# Side-chain changes in a minibinder designed against a desulfoferrodoxin family protein

Target, a desulfoferrodoxin family protein from Eubacteriales (possibly a single domain of it): MLHTQFYVCPVCGNVIYAAGEGAFNCCGISLPPLQPEEPDEAHFMHLELVDGERYVRIAHPMTKSHYISFFACVTSDRVILTKLYPEQNPEVCLPMRGHGWIYAYCNQHGLFRVHV

Starting minibinder, 79 residues: DPYSRPKAAFKIEAEGRAFIVFLYRVGDITVVRIYEHFSDGELIYVPESEFELSKHFEEKELNEKIKEVMAKNGVKVDL

Folding the sequences together gives this model.
Amino acid sequence: MLHTQFYVCPVCGNVIYAAGEGAFNCCGISLPPLQPEEPDEAHFMHLELVDGERYVRIAHPMTKSHYISFFACVTSDRVILTKLYPEQNPEVCLPMRGHGWIYAYCNQHGLFRVHV
Amino acid sequence: DPYSRPKAAFKIEAEGRAFIVFLYRVGDITVVRIYEHFSDGELIYVPESEFELSKHFEEKELNEKIKEVMAKNGVKVDL
């Protein structure tokens, strides 16, 4: 699997991913790498395989102050990230082939991941 | 070190000022720290703004605690 680190700017919502740790700044802030966790019940990822791609959704608010700000998948050779915004449906279809990690970031509750 | 890798970070605005709320996983609890973000990019810790939440806290609990600690610093936050 690719070793992928995620960084989020709390000011503008920008997302950075890298193949390892690095020193990154956004909006004048030195961004710390995010620590991924297993999802709790409120952030449970509902997964479905649709024509060889992975459909992902979370039953979650999508308000301006509290929303899923991105989904990503990481495989042996790819990182695919979909940025979401408030008032969208908290879902994505990831063109992910094979095994890997699926990430979701909640701006208030953090970075979550599951292995598939 | 749990404080070198936050689990979440988001901005709140109050009284024309910007604040960054950092959340950290420390064992079975969530620790919150709040910093003021200035136009030059500097983050300055808001005194006595640290508080704890359960691992699986709700948005309302977080917002009420933020309002409480910010009010002790003379800042009214509308959340």
């Amino acid at each position: 699997m690719l070793h992928t680190q995620f960084y989020v700017c709390p000011v503008c919502g920008n997302v950075i991913y890298a193949a390892g740790e690095g020193a990154f700044n956004c909006c004048g802030i030195s961004l710390p790498p995010l620590q991924p966790e297993e999802p709790d019940e409120a952030h449970f990822m509902h997964l479905e395989l649709v024509d060889g791609e992975r459909y992902v959704r979370i039953a979650h608010p999508m308000t301006k102050s509290h929303y899923i700000s991105f989904f990503a998948c990481v495989t042996s050779d790819r990182v695919i990230l979909t940025k979401l915004y408030p008032e969208q449906n908290p879902e994505v279809c990831l063109p992910m082939r094979g095994h890997g990690w699926i990430y979701a970031y909640c701006n208030q509750h953090g970075l979550f991941r599951v292995h598939v | 070190d749990p404080y070198s890798r936050p689990k979440a970070a988001f901005k709140i605005e109050a009284e024309g000022r910007a604040f960054i709320v950092f959340l950290y996983r420390v064992g079975d609890i969530t620790v919150v720290r709040i910093y003021e973000h200035f136009s030059d990019g500097e983050l300055i810790y808001v005194p006595e703004s640290e508080f704890e939440l359960s691992k699986h806290f709700e948005e309302k609990e977080l917002n009420e605690k933020i309002k409480e600690v910010m009010a002790k610093n003379g800042v009214k936050v509308d959340l």

The binder's first strand and the loop before it lay against target Pro10, Pro32, Pro33 and Glu37, with backbone hydrogen bonds to target Gln35 and Leu111. Other binder strands covered target Ile29, while a later loop and the helix met target Asp40, His66, Gln108 and His109. All structures and binding outcomes described here were computed, and none was measured. Each variant was made from the running best and compared with it.

## Variant 1: Leu23Tyr

Binder Leu23, in the second strand, only grazed target Gln108. With tyrosine here, the design underperformed in silico and was discarded. The ring rested against target Gln108, but binder Arg5, Pro6 and Lys7 lost hydrogen bonds to target Gln5, Gln35 and Leu111, respectively. Accommodating the larger side chain may have loosened that stretch of the interface.

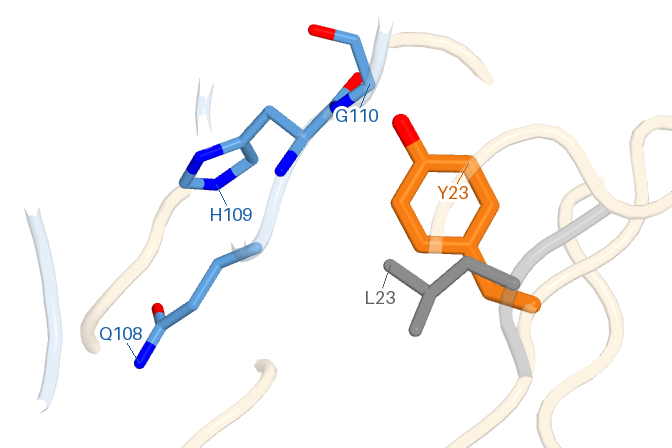
Leu23Tyr near target Gln108, His109 and Gly110, with the old side chain in gray, the new one in orange and target residues in blue. In every panel, a dashed line is a polar contact in that particular model; the text counts only contacts that most of the models share.

## Variant 2: Lys7Gln

In the first strand, binder Lys7 formed a salt bridge with target Glu37 and hydrogen bonds to the backbone of target His109 and Leu111. Glutamine improved predicted binding, and this variant became the running best.

Binder Gln7 made only glancing contacts, and the preceding loop lost its hydrogen bonds to target Gln5 and Gln35. Elsewhere, binder Ala8 reached target Gln108, and binder Glu59 gained a hydrogen bond to target Ser65. These mixed changes did not clearly explain the gain.

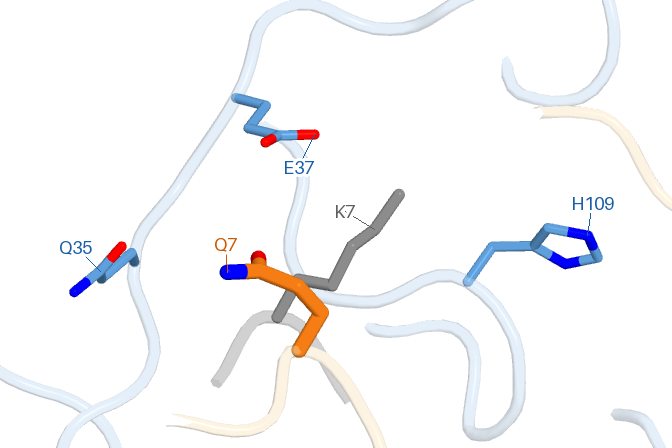
Lys7Gln with target Gln35, Glu37 and His109.

## Variant 3: Phe10Trp

Binder Phe10, also in the first strand, lay against target Asn107 and Gln108. The tryptophan variant was far less likely to bind, by the model, and was dropped. The indole kept only the contact with target Gln108, while binder Phe57 lost its backbone hydrogen bond to target His109 and binder Leu62 parted from target Gln108. The larger ring probably fitted this polar loop poorly.

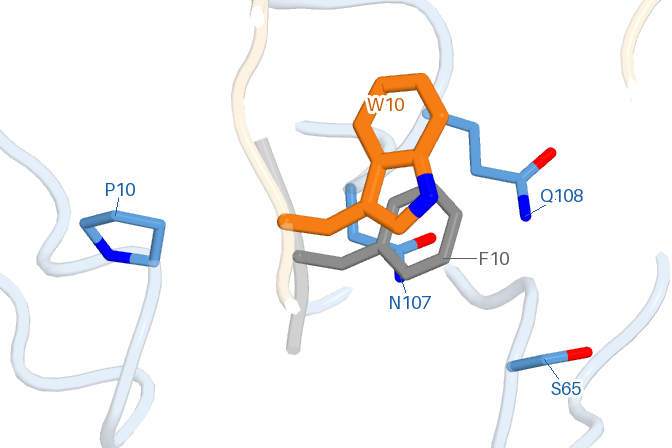
Phe10Trp beside target Pro10, Ser65, Asn107 and Gln108.

## Variant 4: Glu59Tyr

From the helix, binder Glu59 hydrogen-bonded to target Ser65 and His66. Predicted binding fell sharply with tyrosine, leaving the running best in place. The ring still touched target His66 but made neither hydrogen bond, suggesting that it added bulk without replacing what the carboxylate had supplied.

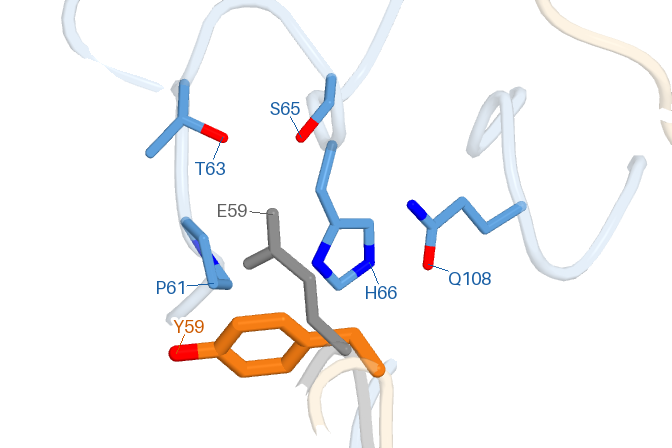
Glu59Tyr among target residues including Ser65, His66 and Gln108.

## Variant 5: Leu43Ile

Binder Leu43, in the fourth strand, sat against target Ile29. Isoleucine left predicted binding essentially unchanged and was not adopted. It maintained the contact with target Ile29, which binder Ile20 now also touched. This hydrophobic spot appeared to accept either branching pattern.

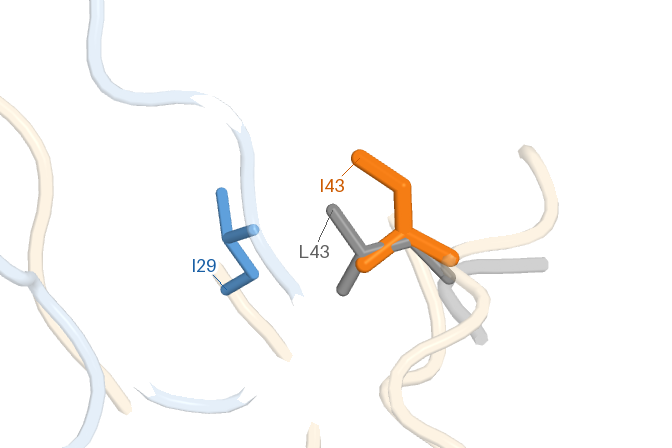
Leu43Ile next to target Ile29.

## Variant 6: Phe10Tyr/Leu62Phe

Binder Phe10 contacted target Asn107 and Gln108, and binder Leu62, in the helix, shared the latter. The double change underperformed by a wide margin in silico and was set aside. Both new rings retained their predecessors' partners, so the contacts offered no explanation. Crowding around target Gln108 was possible, but neither change could be singled out.

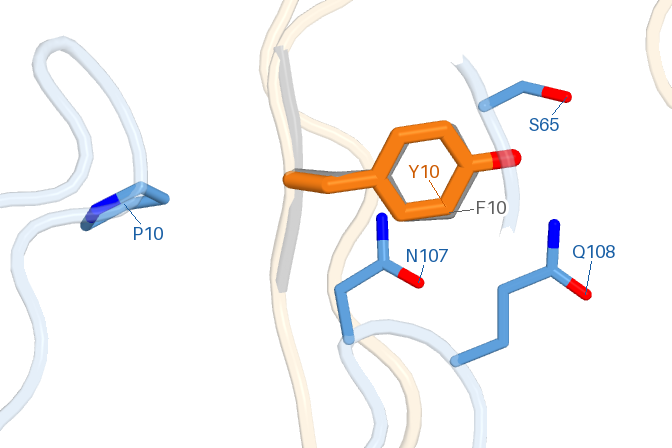
Phe10Tyr with target Pro10, Ser65, Asn107 and Gln108.

## Variant 7: His56Tyr

In the loop before the helix, binder His56 leaned on target Asp40 and hydrogen-bonded to it. By the model, the tyrosine variant was about as likely to bind as the running best, which kept histidine. Tyrosine preserved the packing without the hydrogen bond, implying that this bond contributed little.

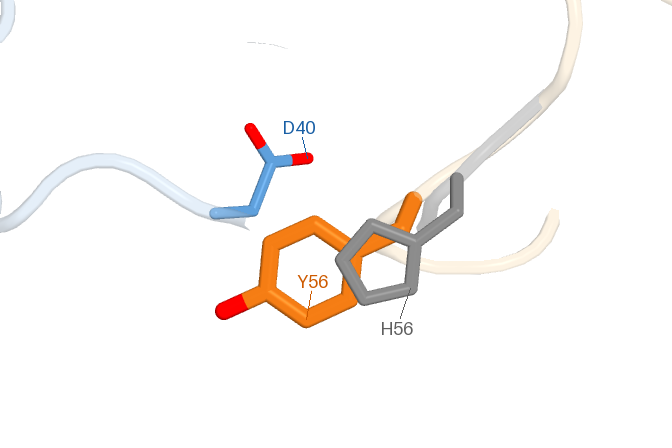
His56Tyr beside target Asp40.

## Variant 8: Phe57Asn/Leu62His

Binder Phe57, in the same loop, covered target Gln108 and His109 and made a backbone hydrogen bond to the latter. Binder Leu62 touched target Gln108. Replacing both reduced predicted binding, and neither change was kept.

Binder His62 added a hydrogen bond to target Gln108, but binder Asn57 scarcely reached target His109, and binder Glu59 lost its bond to target Ser65. The missing aromatic packing may have outweighed the new polar contact, although the changes were not tested separately.

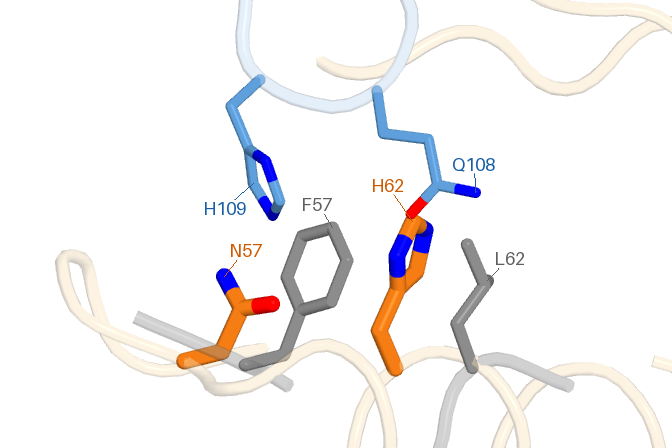
Phe57Asn/Leu62His with target Gln108 and His109.

## Variant 9: Ser4Tyr/Phe57Thr

Binder Ser4, in the opening loop, brushed target Pro32, while binder Phe57 lay on target Gln108 and His109. This pair of changes underperformed heavily in silico and was discarded. Binder Tyr4 settled on target Pro33, but binder Thr57 kept only faint contact with target His109, and binder His56 let go of target Asp40. A small residue at position 57 again coincided with a less engaged loop, though the tyrosine could also have contributed to the decline.

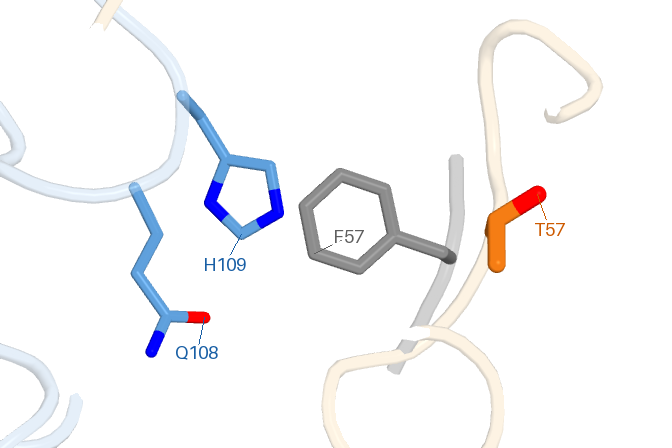
Phe57Thr near target Gln108 and His109.

## Variant 10: His56Asn

Binder His56, the hydrogen-bond partner of target Asp40, was shortened to asparagine. Predicted binding stayed about the same, and the running best was retained. Asparagine hardly touched target Asp40, while binder Gln7 gained a hydrogen bond to target Glu37. Together with His56Tyr, this suggested that position 56 was fairly permissive.

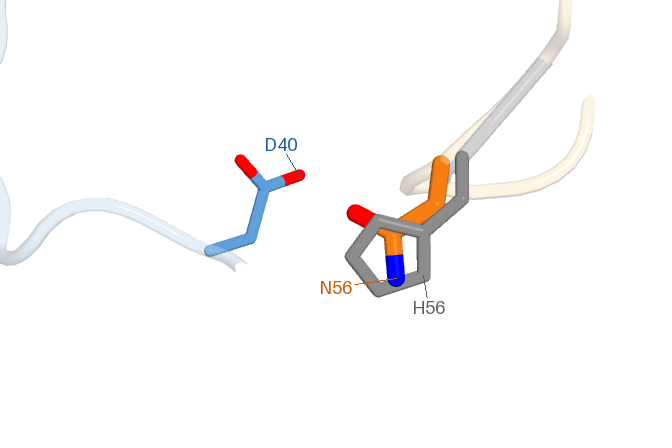
His56Asn next to target Asp40.

## Variant 11: Lys55Ala/Phe57Tyr

Binder Lys55 had no consistent target contact, whereas its loop neighbour Phe57 engaged target Gln108 and His109. With both changed, the design was much less likely to bind, by the model, and was dropped. The binder could not be placed reliably on the target, so no contacts were available to interpret. The added hydroxyl, the missing lysine or both could have been responsible.

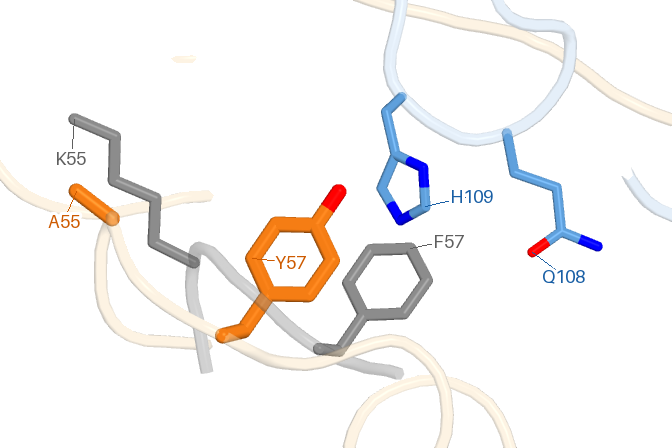
Lys55Ala/Phe57Tyr with target Gln108 and His109.

## Variant 12: Gln7Lys/Phe10Lys

Binder Gln7 skimmed the surface around target Gln35, Glu37 and Leu111, and binder Phe10 rested on target Asn107 and Gln108. With lysine at both positions, the variant outperformed the running best in silico and replaced it.

Binder Lys7 recovered its salt bridge to target Glu37 and its bonds to the target backbone, and the opening loop regained hydrogen bonds to target Gln5 and Gln35. Binder Lys10 hydrogen-bonded to target Gln108, although binder Lys11 lost its backbone bond to target Pro10. Because position 7 had reverted, Phe10Lys alone distinguished this design from the start. A flexible hydrogen-bond donor seemed to suit the target glutamine's amide better than an aromatic ring did.

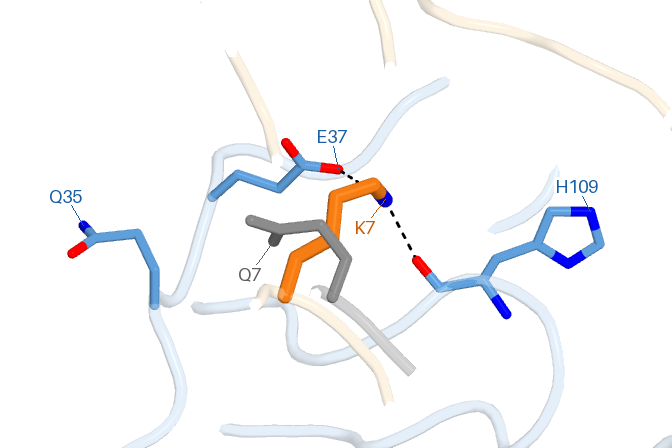
Gln7Lys beside target Gln35, Glu37 and His109.

## Variant 13: Pro6Leu/Lys10Leu

Binder Pro6, in the opening loop, touched target Pro32 and shared a backbone hydrogen bond with target Gln35. Binder Lys10 was hydrogen-bonded to target Gln108. The two leucines reduced predicted binding and were not carried forward.

Binder Leu6 added contact with target Leu34, but binder Leu10 lay against target Gln108 without a hydrogen bond, and binder Arg5 disengaged from target Gln5 and Pro33. Losing the lysine's amine, the proline's rigidity or both plausibly accounted for the result.

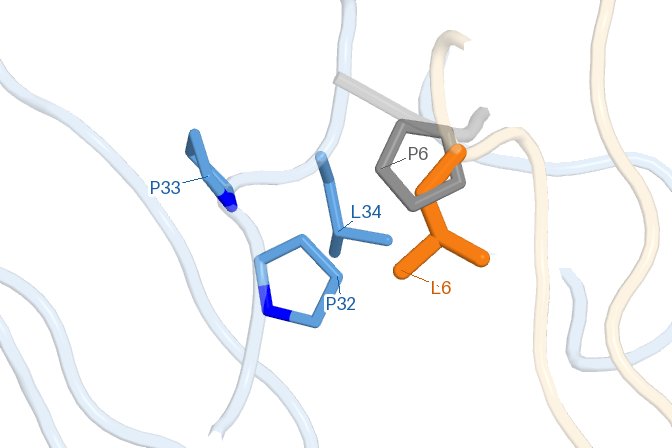
Pro6Leu with target Pro32, Pro33 and Leu34.

## Variant 14: Phe22Leu/Glu59Lys

Binder Phe22, in the second strand, lay against target Pro32, and binder Glu59 at this stage hydrogen-bonded to target His66 and Gln108. The variant was less likely to bind, by the model, and was set aside.

The binder shifted on the target, its Leu22 just brushing target Ile29 and its Lys59 finding no lasting partner. Hydrogen bonds from the opening loop to target Gln5 and Gln35 also disappeared. Either the loss of ring-on-proline packing or the charge reversal might have prompted the movement.

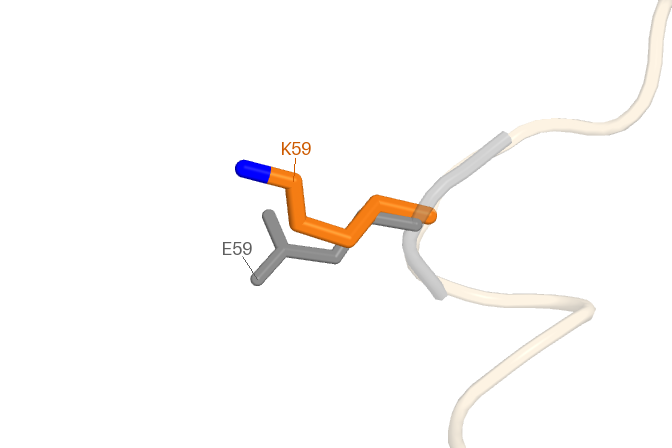
Glu59Lys, with the old binder laid onto the new pose and no target residue near enough to be drawn.

## Variant 15: Glu58Asp

Just before the helix, binder Glu58 made marginal contact with target His109. Aspartate performed about equally in silico and was not adopted. Its contact was just as faint, consistent with a peripheral position where shortening an acidic side chain mattered little.

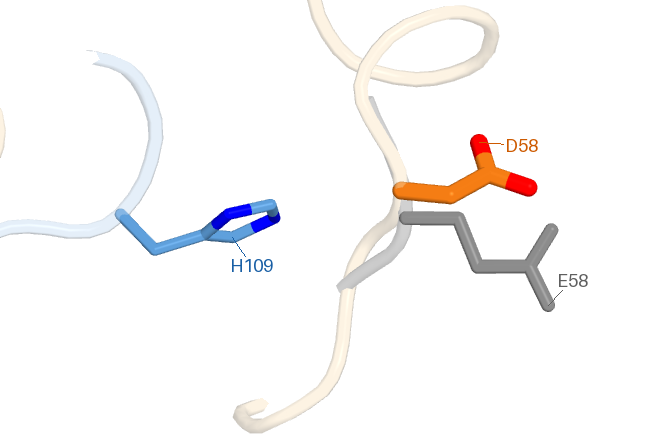
Glu58Asp near target His109.

## Variant 16: Ala9Ile

Binder Ala9, in the first strand, touched target Pro10, and its backbone hydrogen-bonded to target Tyr105. Predicted binding improved with isoleucine, making this the running best.

Isoleucine kept both interactions and extended to target Pro32 and Leu34. Binder Lys11 and Arg25 also gained packing against target Pro10 and Glu37, respectively. The β-branched side chain, well suited to a strand, probably filled hydrophobic space that a methyl group had left open.

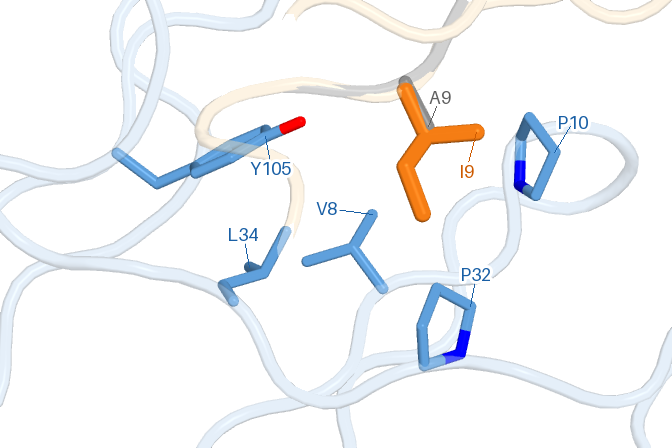
Ala9Ile among target Val8, Pro10, Pro32, Leu34 and Tyr105.

## Variant 17: Arg5Leu

In the opening loop, binder Arg5 stretched along target Pro33, Leu34 and Gln35, hydrogen-bonding to target Gln5, Gln35 and the Leu34 backbone. Leucine greatly reduced predicted binding, so arginine stayed. Of those contacts, only the one with target Pro33 survived, and binder Arg25 lost its packing against target Glu37. The shorter, branched side chain may have lacked the reach, the polar groups or both to follow this surface.

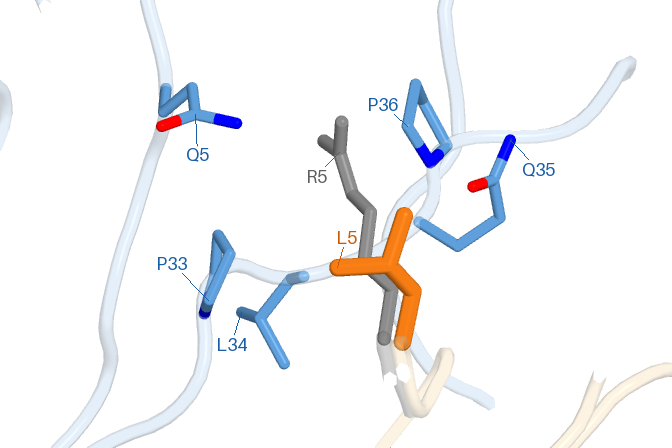
Arg5Leu with target Gln5, Pro33, Leu34, Gln35 and Pro36.

## Variant 18: Lys11Met/Glu59Ile

Binder Lys11, in the first strand, lay over target Pro10 and Val11, while binder Glu59 touched and hydrogen-bonded to target Gln108. The double change outperformed the running best in silico and was carried forward.

Binder Met11 covered the same nonpolar pair without bringing a charge to it. Binder Ile59 gave up the hydrogen bond but nestled against target His66, Gln108 and His109. Better nonpolar packing at either site could have produced the gain. Hydrogen bonds from position 59 thus appeared dispensable here, so the earlier tyrosine result may have reflected shape as well.

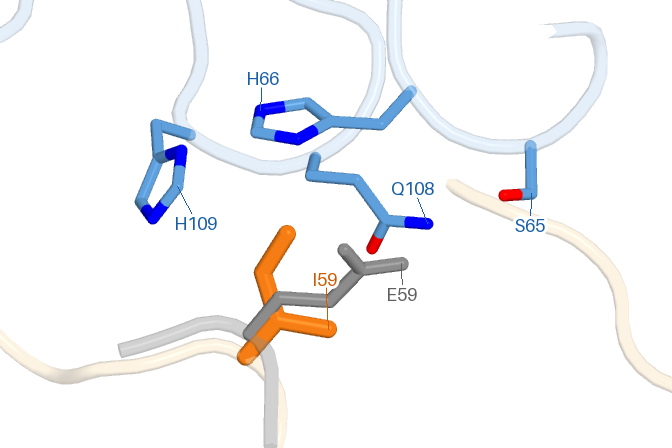
Glu59Ile beside target Ser65, His66, Gln108 and His109.

## Variant 19: Arg5Met

Binder Arg5 now hydrogen-bonded to target Gln5, formed a salt bridge with target Glu21 and lay along target Pro33 and Gln35. With methionine, predicted binding was practically unchanged, and arginine was retained. Methionine lost the polar interactions but kept both packing contacts. Although leucine had been tested in a slightly different background, the contrast suggested that a long, unbranched chain reaching target Gln35 mattered more than charge.

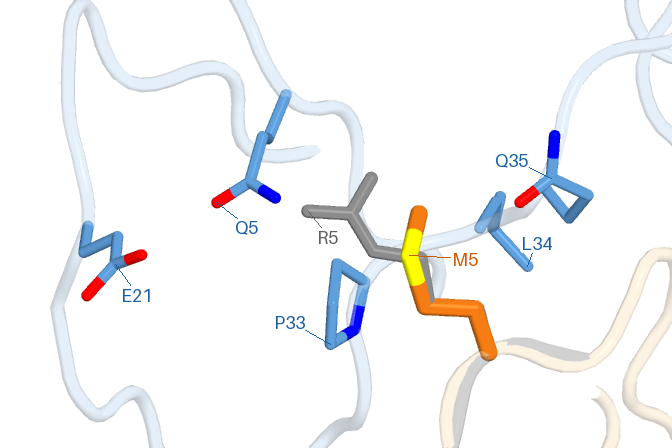
Arg5Met with target Gln5, Glu21, Pro33, Leu34 and Gln35.

## Final design: Ala9Ile/Phe10Lys/Lys11Met/Glu59Ile

Variant 18 was the best overall. It far outperformed the starting design in silico, and its interface was predicted with confidence.

Final sequence: DPYSRPKAIKMIEAEGRAFIVFLYRVGDITVVRIYEHFSDGELIYVPESEFELSKHFEIKELNEKIKEVMAKNGVKVDL

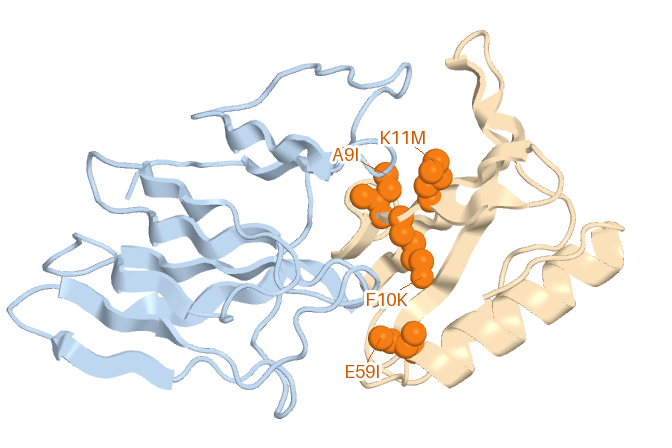
The final complex, with the target in pale blue, the binder in pale orange and side chains that differ from the start as orange spheres.

The predictions favored an interface carried by binder positions 5 to 11, with backbone hydrogen bonds to target Gln35, Tyr105 and Leu111. The clearest preferences were for isoleucine over alanine at position 9, facing target Pro10, and for a flexible donor such as lysine at position 10, facing target Gln108. Position 5 called for a long side chain, arginine or methionine, along target Pro33 and Gln35. Binder Pro6 and Phe22 remained against target Pro32, and binder Lys7 and Arg25 paired with target Glu37, although glutamine had been preferred at position 7 in the starting background.

Methionine at binder position 11, over target Pro10 and Val11, was favored jointly with isoleucine at 59, against target His66, Gln108 and His109. Binder Phe57 appeared worth keeping beside target His109, since every variant replacing it underperformed in silico, though each carried a second change. Binder positions 43, 56 and 58 tolerated the changes tried without benefit.

The predictions disfavored leucine at binder position 5 and bulkier aromatic residues around target Gln108, whether introduced singly at positions 10, 23 and 59 or together at 10 and 62. They also disfavored Pro6Leu/Lys10Leu and Phe22Leu/Glu59Lys, both of which cost the opening loop some of its contacts.